Designing a minibinder against a LytTR family transcriptional regulator from Cytophagia

Target sequence: MNSQLLANPFAQAPLLAPPSETLHRIVISYGGRQIVIPTDQLTHLEAEGNYTFLCTREGKRYLMSKTLKSYEALLDERCFVRVHKSTIVNINYLTEMGTDSDRFIKLQSGKVIAVSRRKVKDLQLVLSPFMRIV

Starting binder sequence: QMSPEEVVDLIYQVIDLIKEGKGPEKLLKFLLKLVAEEGAKIEESKLEKIFEKIEGFKDTKLKQALKKIIELAKELRKKKQQ

The site lies mostly on strands of the target. From the binder's first helix, D9 and Q13 rest against target Y30, L10 against target F53 and L17 against target L63, whose backbone also hydrogen-bonds to Q13. In the following binder loop, K22 and G23 make backbone hydrogen bonds to target Y51, and K22 touches target S65. From the second helix, L27 meets target Y51, and F30 meets target E48 and F53.

All structures and binding outcomes here are computed predictions, and none comes from an experiment. Each round alters the template, meaning the best binder so far, and is judged against it.

Problem: What is the predicted binding consequence of L17P with K26R?

Solution: Reduced binding, so the starting design remains the template. Binder L17 originally touches target L63, while binder K26 has no stable partner. The variant cannot be placed reliably on the target. Proline may disrupt the first helix, but this round does not separate the two substitutions.

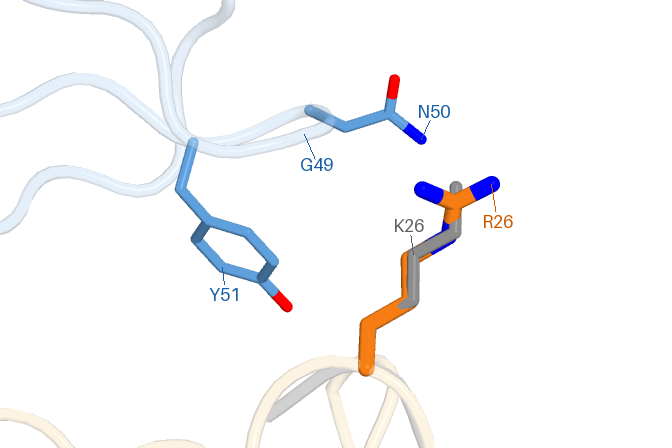
K26R near target G49, N50 and Y51, with the old side chain gray, the new one orange and target residues blue. Here and below, any dashes link polar atoms that lie close in one sampled model; the discussion ignores those that don't recur across predictions.

Problem: What does L27R do to the modelled interaction?

Solution: It loosens the interaction and is dropped. The leucine lies against target Y51, whereas the arginine variant has no dependable binding position. A long, charged side chain may be hard to accommodate beside that ring.

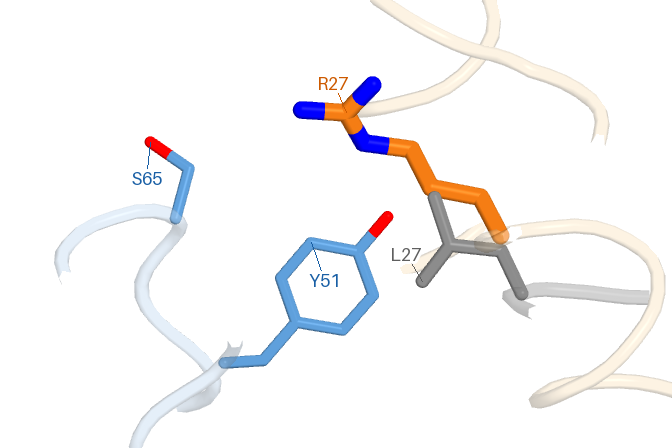
L27R with target Y51 and S65.

Problem: Do L10I and G23H together push the predicted affinity up or down?

Solution: Up, by a large margin, and both enter the template. Binder I10 keeps the leucine's contact with target F53. Binder H23 only grazes target Y51, where glycine made a backbone hydrogen bond. The binder also shifts, and its first helix gains polar links: salt bridges from E6 to target R61 and from D9 to target K60, and a hydrogen bond from Q13 to the backbone of target R61. These plausibly explain the gain, though neither substitution can be credited alone.

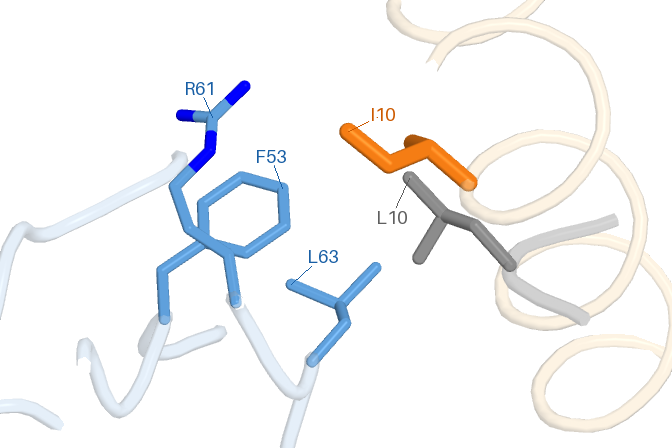
L10I with target F53, R61 and L63.

Problem: How is binding expected to change with L27G?

Solution: It is enhanced, and G27 is carried forward. The leucine's side-chain contact with target Y51 gives way to a hydrogen bond from the binder backbone, while binder V14 and F30 both gain contact with target L63. Glycine usually costs a helix some stability, but here removing the side chain probably lets the helices settle closer to the target.

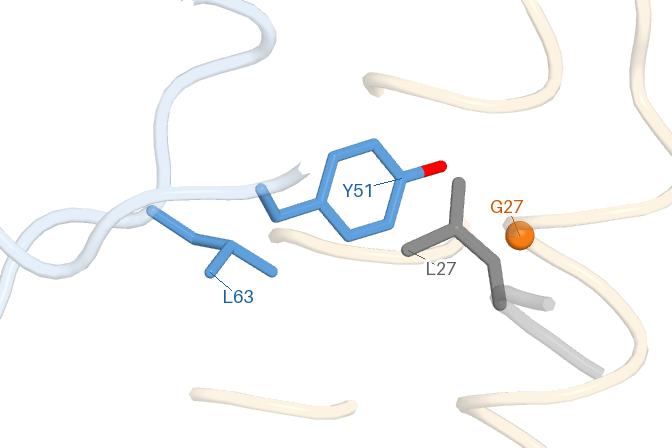
L27G with target Y51 and L63.

Problem: What is D9F predicted to do to the interaction?

Solution: It loosens it greatly, so D9 stays. The aspartate lies against target Y30, hydrogen-bonds to it and forms a salt bridge with target K60. Phenylalanine touches target Y30, K60 and Y62 but can make neither polar link, and binder V14 loses target L63. Added nonpolar surface seems a poor exchange for the carboxylate.

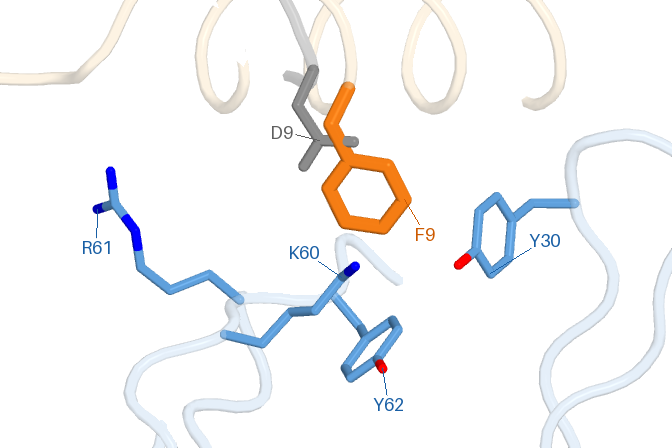
D9F with target Y30, K60, R61 and Y62.

Problem: Does D16E move the computed affinity up or down?

Solution: Neither direction, it seems, and the template keeps D16. Neither acid makes a lasting contact with the target from this first-helix position, so lengthening the side chain while keeping its charge probably changes little.

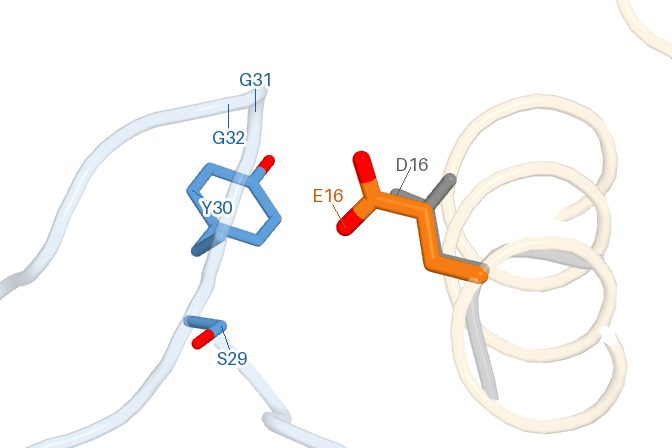
D16E with target S29, Y30, G31 and G32.

Problem: What consequence does L17M have for predicted binding?

Solution: Sharply reduced binding, and the template is unchanged. Binder L17 now sits against target Y51 and L63. Methionine keeps both and reaches target M64, but binder Q13 loses its hydrogen bond to the backbone of target R61, and binder V14 parts from target L63. The longer side chain may nudge the first helix out of place.

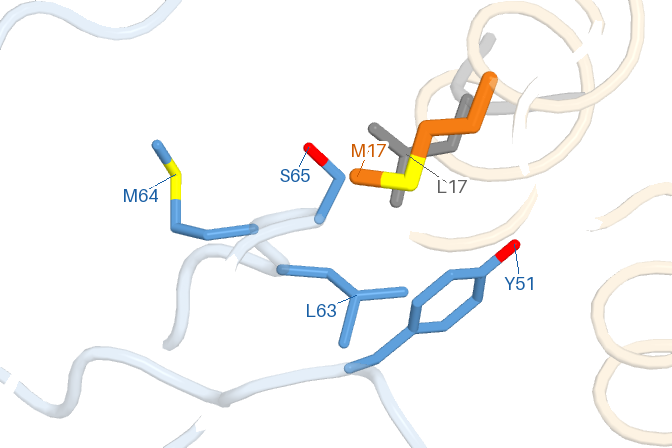
L17M with target Y51, L63, M64 and S65.

Problem: How does D9A affect the modelled interaction?

Solution: It loosens it severely and is discarded. Alanine only brushes target Y30, with no hydrogen bond to it and no salt bridge to target K60. The links from binder Q13 to the target R61 backbone and from binder V14 to target L63 also disappear. Since both a small and a large nonpolar replacement fare badly, the aspartate's polar bonds are probably what matters.

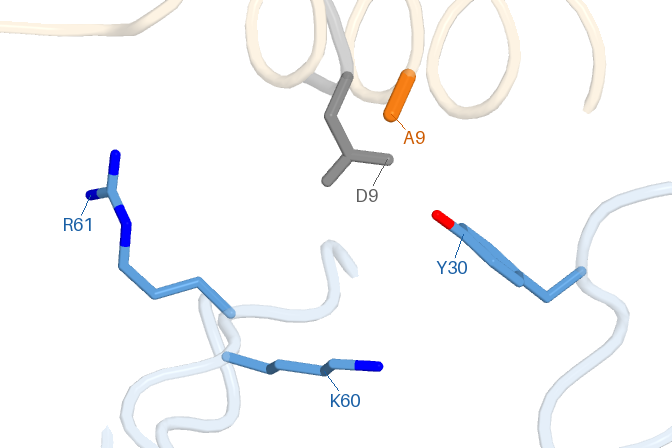
D9A with target Y30, K60 and R61.

Problem: Which way does L17Y push the expected affinity?

Solution: Down, so L17 remains. Tyrosine keeps the contact with target Y51, adds target M64 and S65, and trades packing against target L63 for a hydrogen bond to its backbone. Binder Q13 gains a bond to the target S29 backbone, and binder V14 meets target Y51. However, binder D9 loses its polar links to target Y30 and K60, and Q13 releases the target R61 backbone. These losses appear to outweigh the gains.

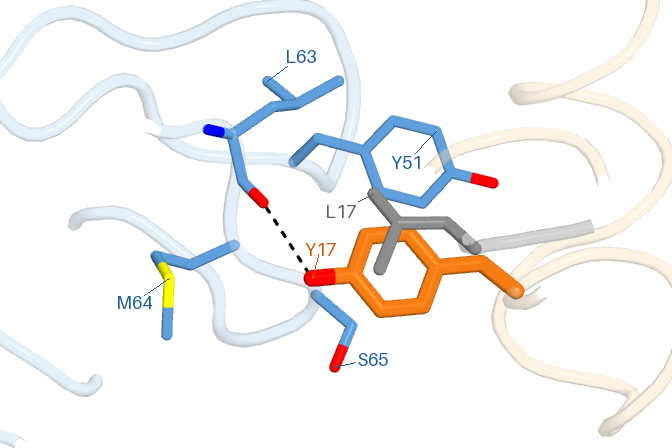
L17Y with target Y51, L63, M64 and S65.

Problem: What is the computed binding consequence of M2E?

Solution: Reduced binding, and M2 is retained. In the loop at the binder's N-terminus, methionine makes only glancing contact with target R61, while glutamate forms a salt bridge with it. That looks favorable, so the contacts do not explain the result.

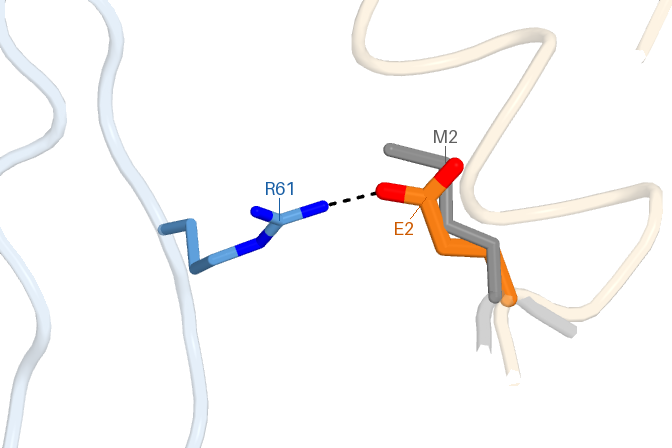
M2E with target R61.

Problem: What does K26T do to the predicted interaction?

Solution: It tightens the interaction, and T26 joins the template. At this second-helix position, lysine touches only target N50. Threonine fits against target G49, N50 and Y51 and hydrogen-bonds to N50. A short, branched side chain with a hydroxyl seems well matched to this target loop, offering close packing and a polar partner together.

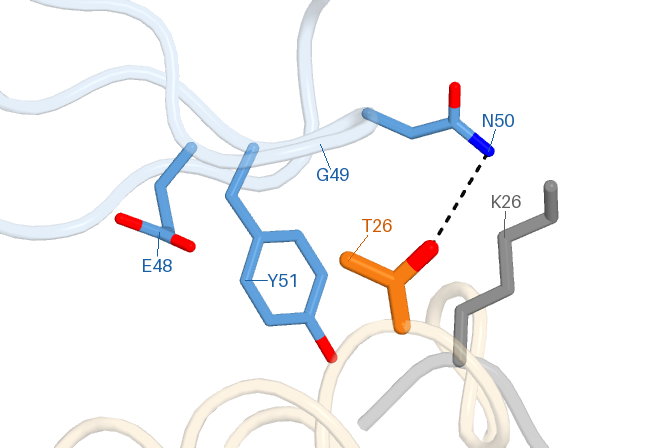
K26T with target E48, G49, N50 and Y51.

Problem: Does T26L send the modelled affinity up or down?

Solution: Down, so T26 stays. Leucine still touches target G49, N50 and Y51, but the hydrogen bond to N50 is gone. Binder V14 also loses target L63, and binder K33 loses the salt bridge it makes with target E48 in the template. Together with the lysine result, this suggests that threonine's hydroxyl, its compact size or both are important.

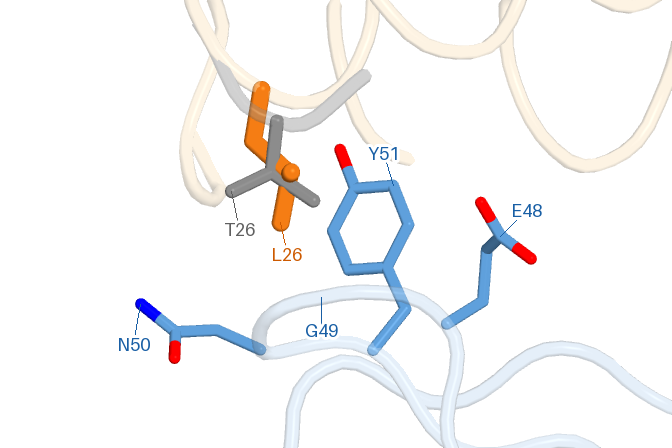
T26L with target E48, G49, N50 and Y51.

Problem: With T26 in the template, what does L17Y mean for predicted binding?

Solution: Reduced binding again, and leucine is kept. Tyrosine retains the contacts with target Y51 and L63, extends to target M64 and S65, and bonds to the L63 backbone. Binder V14 gains target Y51. Yet binder D9 loses its salt bridge to target K60, and binder Q13 loses both its bond to the target R61 backbone and its packing against L63. As before, the ring seems to fit at the expense of residues earlier in the helix.

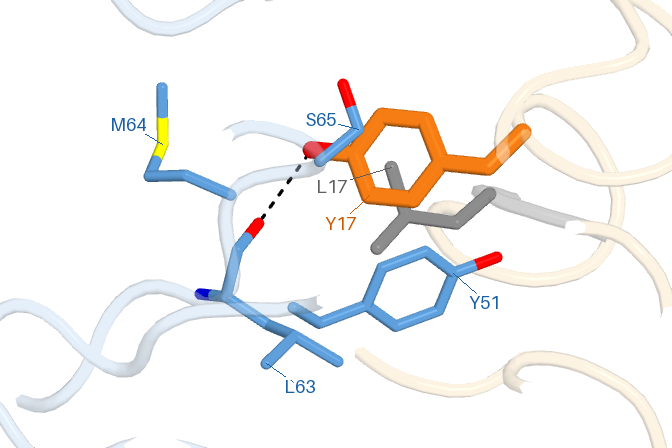
L17Y with target Y51, L63, M64 and S65.

Problem: What are L17F and I18E together expected to do to the interaction?

Solution: They loosen it greatly, and neither is kept. Phenylalanine adds target M64 and S65 to the leucine's contacts. Binder I18 skims target Y51, whereas E18 finds no steady partner. Binder V14 gains Y51, and binder H23 and T26 bond to the backbones of target S65 and N50, respectively. Binder D9 and Q13, however, suffer the same losses as in the previous round. Aromatic bulk is a plausible cause, but the glutamate may contribute too.

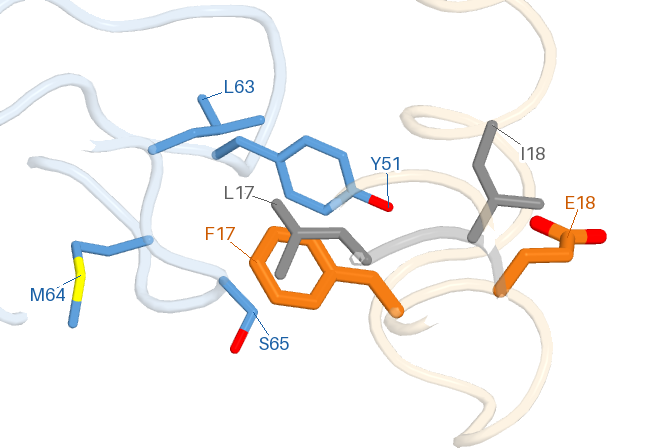
L17F and I18E with target Y51, L63, M64 and S65.

Problem: Does L17G push the predicted affinity up or down?

Solution: Far down, and the template stands. Glycine removes the side chain that meets target Y51 and L63, and no trustworthy bound arrangement emerges. Lost hydrophobic packing and a more flexible first helix are both reasonable explanations.

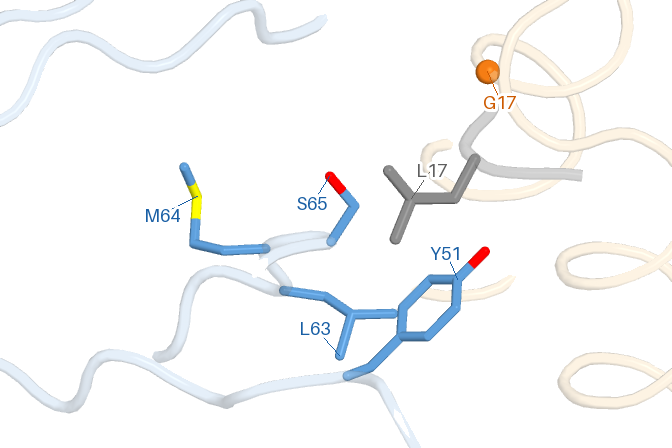
L17G with target Y51, L63, M64 and S65.

Problem: What is the modelled binding consequence of F30M?

Solution: Essentially unaltered binding, so F30 is retained. Methionine keeps the phenylalanine's contacts with target E48, F53 and L63 and adds target Y51, while binder K33 loses its salt bridge to E48. The gain and loss may offset each other, and an aromatic ring does not appear essential here.

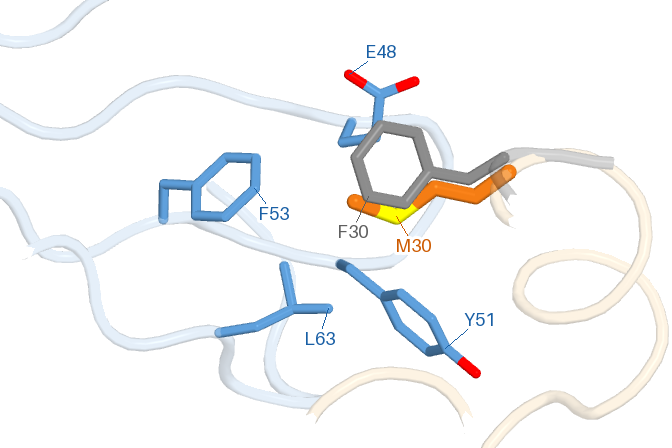
F30M with target E48, Y51, F53 and L63.

The best design carries L10I, G23H, K26T and L27G. It is predicted to bind far better than the starting design, and its interface is modelled with confidence.

Final binder sequence: QMSPEEVVDIIYQVIDLIKEGKHPETGLKFLLKLVAEEGAKIEESKLEKIFEKIEGFKDTKLKQALKKIIELAKELRKKKQQ

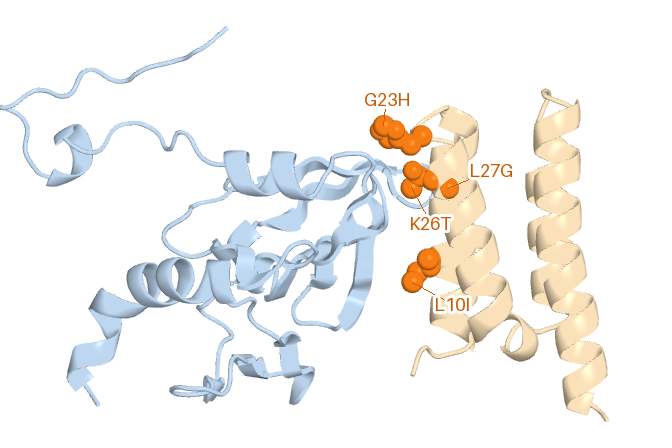
The whole final complex, with the target pale blue, the binder pale orange and side chains that differ from the start as orange spheres.

Against this target, the predictions favor a first helix that combines polar bonds with aliphatic packing. Binder E6 pairs with target R61, binder D9 holds target Y30 and K60, and binder Q13 bonds to the backbone of target R61 and L63. Beside them, binder I10 covers target F53, binder V14 meets target L63, and binder L17 spans target Y51 and L63. Leucine outperforms every replacement tried at position 17.

In the binder's loop and second helix, the predictions favor backbone hydrogen bonds from K22, H23 and G27 to target Y51, with glycine preferred at 27 and a small, hydrogen-bonding threonine at 26 facing target N50. Binder position 30 accepts phenylalanine or methionine against target F53 and L63, and binder K33 supplies a positive charge for target E48.

The predictions argue against nonpolar replacements for binder D9, long side chains at 26 or 27, glutamate at 2, and glycine, methionine or aromatic rings at 17. Extra contacts at a single position do not pay off in these models when they cost the polar bonds of binder D9 and Q13.